# Editing an antibody Fv against HmoA

The target is the heme-degrading monooxygenase HmoA from Actinomycetes.

Target sequence: MILEVALIDIRPGEEEAFAAAYRKAHPIVRGTPGFRSIRMTRGVESPSRFVLLVEWDSVEAHLENFRASERFNEWRGLIGQYFAGPPLVEHFTDVPTDA

Starting Fv, with the heavy chain (HC) and light chain (LC) each numbered sequentially: VH: QVQLVQSGAEVKKPGASVKVSCKAFGYTSTYALIHWVRQAPGQGLEWVGWIFPYKDKVNYAQKFQGRVTMTRDTSISTAYMELSRLRSDDTAVYYCARQDLTVDYGIIWGQGTMVTVSS VL: DIQMTQSPSSVSASVGDRVTIACRASESTYGFPNWYQQRPGKAPQLLIYATDYLQSGVPSRFSGSGSGTDFTLTINSLQPEDFATYYCQQEYFLISTFGGGTKLEIK

Nothing here is measured: every structure and every effect on binding is a model's prediction.

## HC L101F and LC Y30L

This variant puts an aromatic ring into CDR-H3 and takes one out of CDR-L1. Its parent, the starting design, cannot be placed reliably on the target, so the old residues have no known partners.

The variant is predicted to bind less avidly than the parent. It also lacks a dependable pose, leaving no contacts to explain the drop, and neither edit is kept.

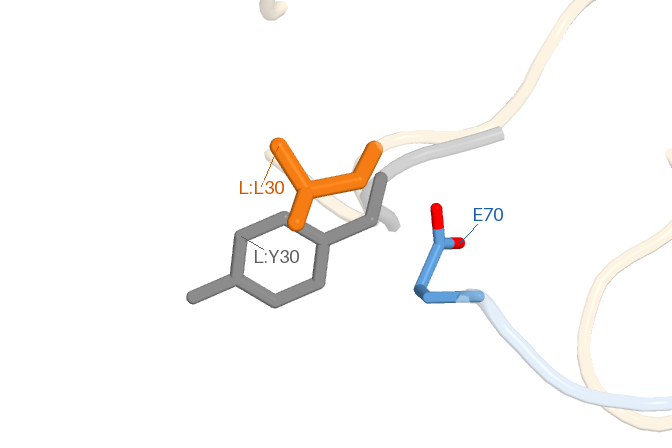
LC Y30L near target E70, with the old binder laid onto the new pose, the old side chain in gray, the new one in orange and the target in blue. Each close-up shows one of several predicted models, with close polar atoms joined by dashes; a bond that most other predictions lack is treated as absent in the text.

## LC Y53G and LC E91R

One edit strips a side chain from CDR-L2, and the other reverses a charge in CDR-L3. What the old residues touch is again unknown.

With both edits, the complex is expected to be less stable. Its geometry remains too uncertain to suggest why, and the starting design stays the parent.

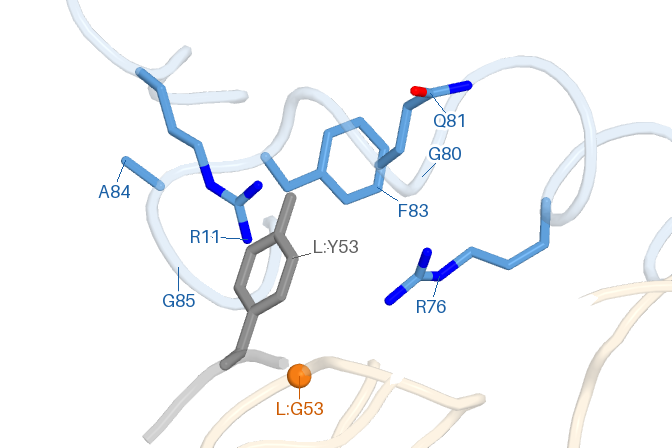
LC Y53G with target R11, R76, G80, Q81, F83, A84 and G85.

## HC T102L and HC D104L

Leucines replace a small polar residue and an acidic one in CDR-H3, neither with an established contact.

Predicted affinity holds about level. The model does now place the loop, with HC L102 against target L63 and HC L104 against target P87. These are plausible nonpolar pairings, but they bring no net gain and the variant is set aside.

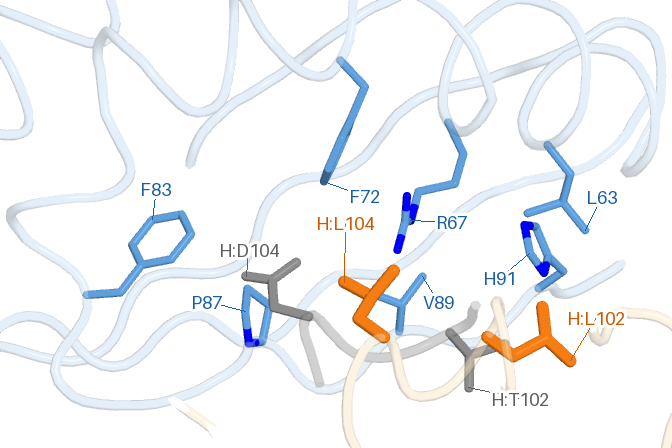
HC T102L and HC D104L with target L63, R67, F72, F83, P87, V89 and H91.

## HC T102L and LC Y30F

The CDR-H3 leucine returns, this time with removal of a hydroxyl from CDR-L1. The parent still offers no reliable contacts for either position.

The model's call is better binding, and this variant becomes the parent. HC L102 rests on target H91, while LC F30 lies along target R76, G77, G80 and Q81. Glycines leave a helix surface open, which may suit a flat, nonpolar ring. Neither edit is tried alone, so the gain belongs to the pair.

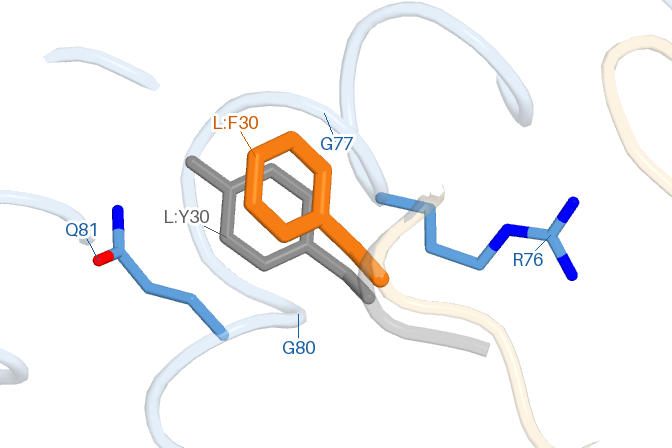
LC Y30F with target R76, G77, G80 and Q81, the old binder laid onto the new pose.

## LC Y92Q

Glutamine replaces a CDR-L3 tyrosine that only grazes target R76.

With LC Y92Q in place, the binder appears in the model to match the parent. LC Q92 hydrogen-bonds to target E70. Salt bridges form from HC K55, HC K57 and HC D104 to target E60, E64 and R76, respectively, while the one from LC E91 to target R76 disappears. Exposed polar groups give up water to pair, which may be why this rearrangement yields so little. The edit is not kept.

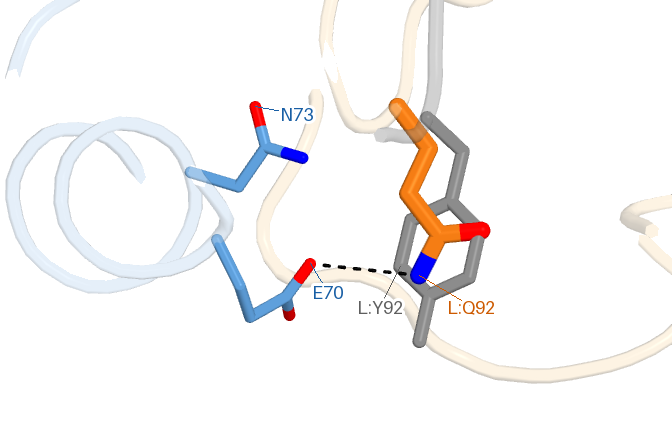
LC Y92Q with target E70 and N73, the old binder laid onto the new pose.

## HC Y31D and LC E91Y

In the parent, HC Y31 of CDR-H1 leans on target L63, and LC E91 forms salt bridges with target R67 and R76.

Predicted binding by this variant trails the parent's by a wide margin, and the model no longer settles on a pose. Aspartate is a poor partner for leucine, and tyrosine cannot balance the arginines' charge. Either mismatch, or both, could be responsible. Both edits are dropped.

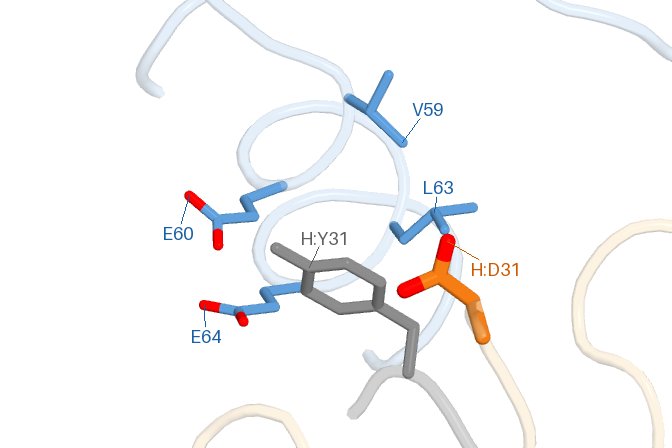
HC Y31D with target V59, E60, L63 and E64.

## LC Y53F

This edit removes the hydroxyl from a CDR-L2 tyrosine in marginal contact with target P86.

The variant is predicted to bind more avidly than the parent, and replaces it. LC F53 settles against the target loop at F83, A84 and G85. Here the gain traces to a single edit: the ring probably fits this largely nonpolar patch more easily without a hydroxyl that needs water or a hydrogen-bond partner.

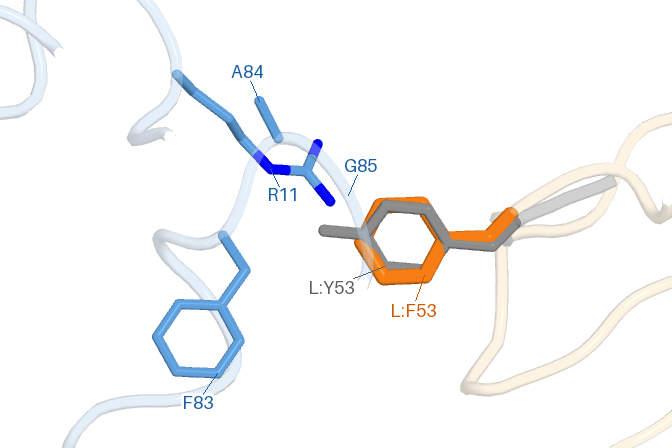
LC Y53F with target R11, F83, A84 and G85, the old binder laid onto the new pose.

## HC V103R and LC F93I

HC V103 in CDR-H3 just brushes target V89, while LC F93 in CDR-L3 sits against target S69 and E70.

Once the binder acquires both edits, the modelled complex is more stable, and both carry forward. HC R103 makes a salt bridge with target E90, and LC I93 keeps the old ring's partners. LC F30 also picks up target N73, and LC F32 picks up target Q81. The new charge pair is a plausible source of the gain, but the smaller isoleucine may also let the light chain seat more closely.

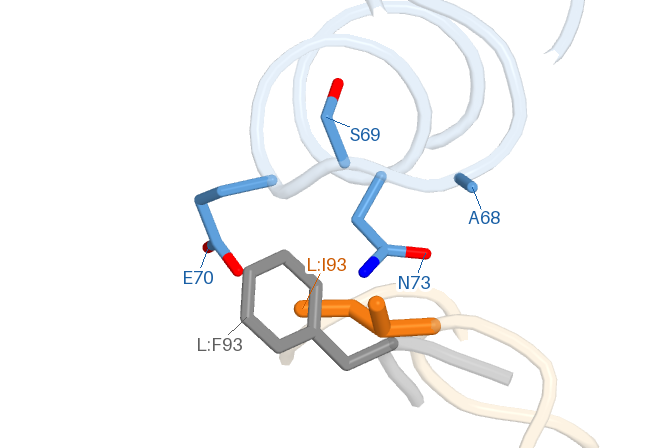
LC F93I with target A68, S69, E70 and N73.

## LC Y49W

Tryptophan replaces a framework tyrosine that rests on target P86.

Computed affinity holds after this edit. The larger ring covers target G85 as well as P86, and LC I93 gains a backbone hydrogen bond to target N73. Tyrosine may already supply most of the useful packing against the proline, and the parent keeps it.

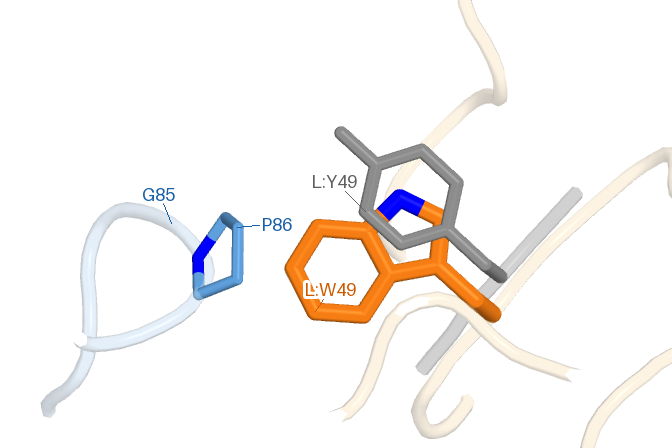
LC Y49W with target G85 and P86.

## LC S96Y

A large aromatic residue replaces a CDR-L3 serine that has no lasting contact with the target.

The prediction comes out better, making this variant the parent. LC Y96 has no consistent target partner either. Elsewhere, LC I93 gains the backbone hydrogen bond to target N73, and LC E91 loses its salt bridge to target R76. The same hydrogen bond appears with LC Y49W without benefit, so the contacts do not explain the result. The tyrosine might brace the loop from within the Fv.

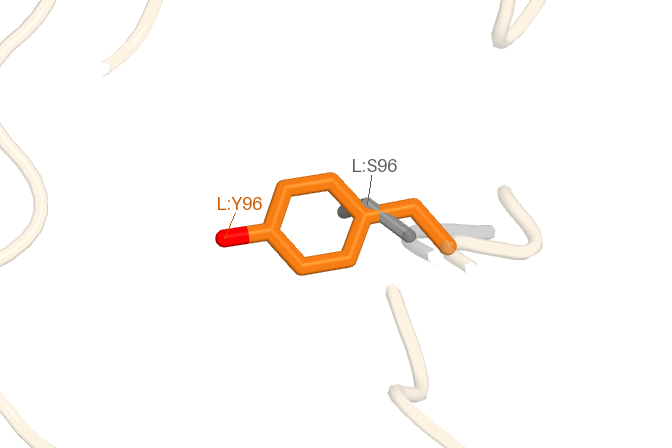
LC S96Y, with no target residue close enough to be drawn.

## LC G31H and LC I93K

LC G31 in CDR-L1 makes no persistent target contact. LC I93 lies against target S69 and E70 and has a backbone hydrogen bond to target N73.

With both edits in place, the binder is predicted to match the parent, and neither is kept. LC H31 finds no partner, while LC K93 retains the packing but not the hydrogen bond. LC E91 now makes a backbone bond to target N73 instead, and LC F32 trades target G80 for F72 and N73. HC D104 loses its salt bridge to target R76, and LC F53 leaves target A84. Gains and losses may roughly cancel.

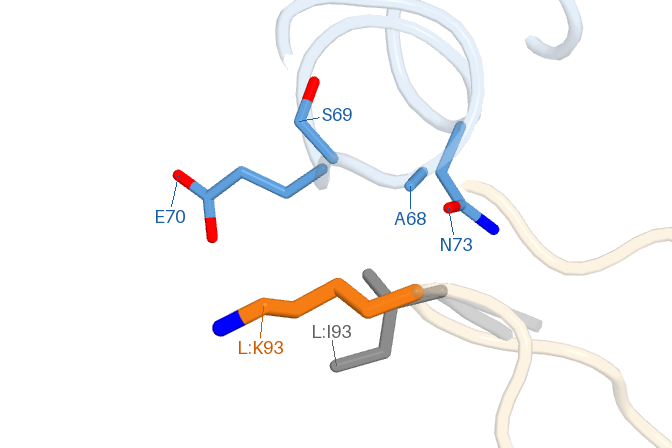
LC I93K with target A68, S69, E70 and N73.

## HC Y31E and HC Y105W

HC Y31 covers target V59 and L63, and HC Y105 in CDR-H3 rests on target P86.

Modelled binding by this variant resembles that of the parent, which stays. HC W105 keeps the proline contact, but HC E31 only skims target V59 and L63. HC F52 gains packing with target L63 and E64, and HC Y54 meets target L63 while losing its hydrogen bond to target E60. These CDR-H2 rings may compensate for the missing tyrosine. The result also cautions against blaming the earlier HC Y31D variant's loss on its acid alone.

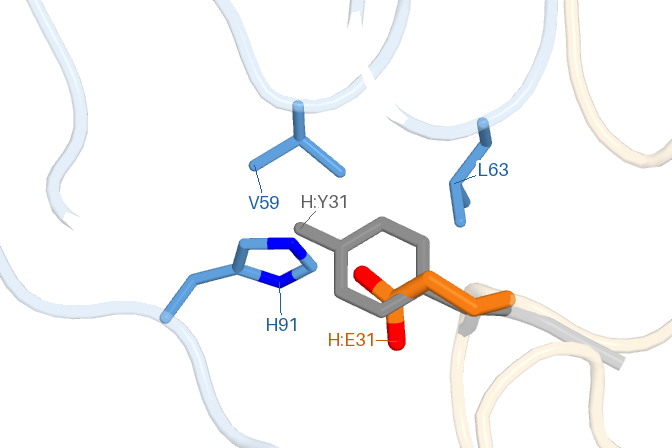
HC Y31E with target V59, L63 and H91.

## LC L94A

This edit trims a CDR-L3 leucine, which sits against target A68, to a methyl side chain.

The variant is predicted to bind far less avidly than the parent and is dropped. LC A94 keeps no regular contact with the target. Because target A68 is itself so small, the binder probably has to supply the reach and bulk at this spot.

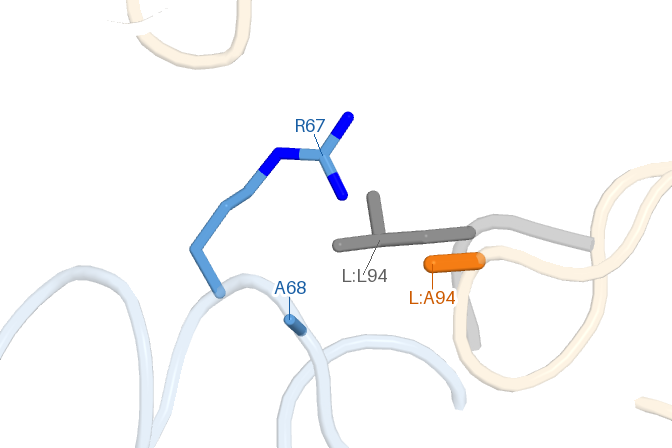
LC L94A with target R67 and A68.

## LC I93P

Proline replaces the isoleucine that contacts target S69 and E70 and makes the backbone hydrogen bond to target N73.

With this edit, the complex is expected to be far less stable, so isoleucine stays. LC P93 only grazes target A68, S69 and N73, the hydrogen bond is gone, and HC K57 loses its salt bridge to target E64. Since lysine is tolerated here, the likely problem is proline's restricted backbone and missing amide hydrogen, which may reshape the loop.

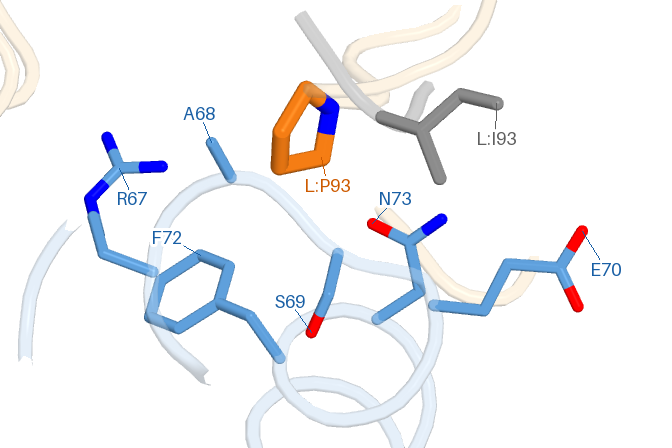
LC I93P with target R67, A68, S69, E70, F72 and N73.

## LC I93L and LC L94I

These neighbors exchange isomers. In the parent, LC I93 engages target S69, E70 and N73, and LC L94 covers target A68.

As a result of the swap, predicted affinity decreases, and it is not kept. LC I94 still reaches target A68, but LC L93 retains only target S69, losing the E70 packing and the N73 hydrogen bond. LC F30 also comes away from target E74. Size and hydrophobicity hardly change, so branching probably matters at one or both positions.

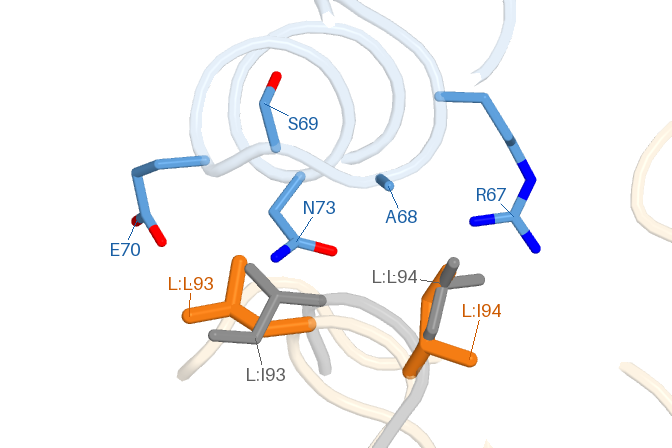
LC I93L and LC L94I with target R67, A68, S69, E70 and N73.

## HC L102W and LC Y92L

HC L102 lies on target strand residues V89 and H91. LC Y92 hydrogen-bonds to target E70 and packs against target E70 and N73.

The model's call is worse binding, and the parent stands. HC W102 keeps the strand contacts and adds target H62, L63 and R67, while HC F52 gains target L63. LC L92, however, keeps only target N73. Also lost are HC K55's packing with target E60, HC D104's salt bridge to target R76 and LC I93's backbone bond to target N73. The extra bulk apparently does not repay these losses, though the two edits cannot be judged separately.

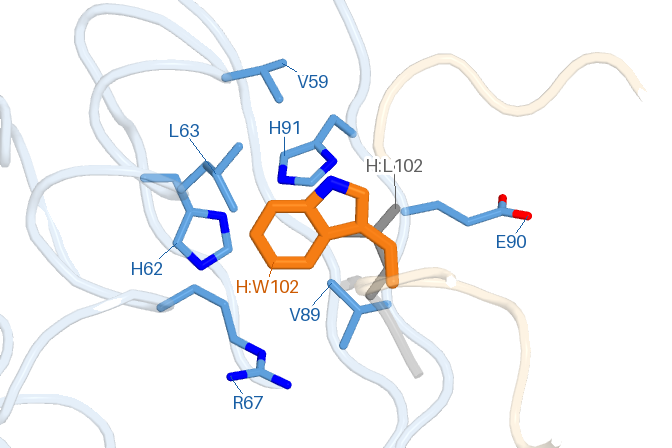
HC L102W with target V59, H62, L63, R67, V89, E90 and H91.

## HC T102L and V103R with LC Y30F, Y53F, F93I and S96Y

The best design carries these six edits. It is predicted to bind far better than the start, with a confidently modelled interface.

Final Fv: VH: QVQLVQSGAEVKKPGASVKVSCKAFGYTSTYALIHWVRQAPGQGLEWVGWIFPYKDKVNYAQKFQGRVTMTRDTSISTAYMELSRLRSDDTAVYYCARQDLLRDYGIIWGQGTMVTVSS VL: DIQMTQSPSSVSASVGDRVTIACRASESTFGFPNWYQQRPGKAPQLLIYATDFLQSGVPSRFSGSGSGTDFTLTINSLQPEDFATYYCQQEYILIYTFGGGTKLEIK

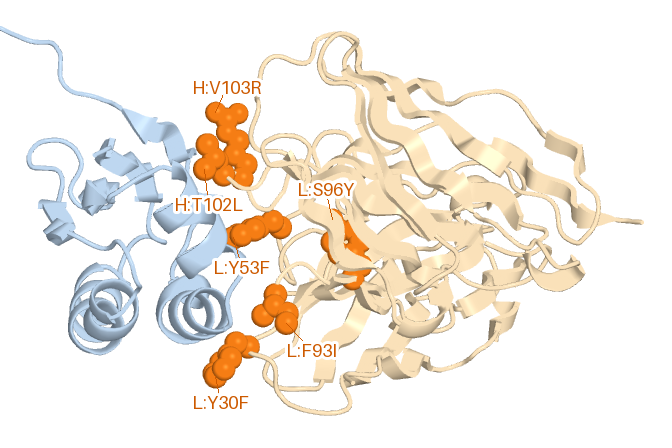
The whole final complex, with the target in pale blue, the binder in pale orange and side chains that differ from the start as orange spheres.

## What HmoA wants from a binder

The predictions favor nonpolar side chains that reach the target's small residues. The clearest cases are phenylalanine at LC 53, against target F83, A84 and G85, and leucine at LC 94, over target A68. LC F30 on the helix around target G77 and HC L102 on target V89 and H91 are favored as a pair. Tyrosines at LC 49 and HC 105 suffice against target P86, with no gain seen from tryptophan. Tyrosine is also favored at LC 96, despite having no steady target partner.

The favored polar arrangement matches the target's charges. HC K55, K57 and R103 face target E60, E64 and E90, respectively. HC D104 pairs with target R67 and R76, LC E91 with target R67, and LC D52 with target R11. HC Y54 and LC Y92 add hydrogen bonds to target E60 and E70, and LC I93 packs beside target S69 and E70 with a backbone bond to target N73.

The predictions argue most directly against proline at LC 93 and alanine at LC 94. On the weaker evidence of paired edits, they also discourage swapping the isomers at those positions, removing the acid at LC 91, and combining tryptophan at HC 102 with loss of the tyrosine at LC 92.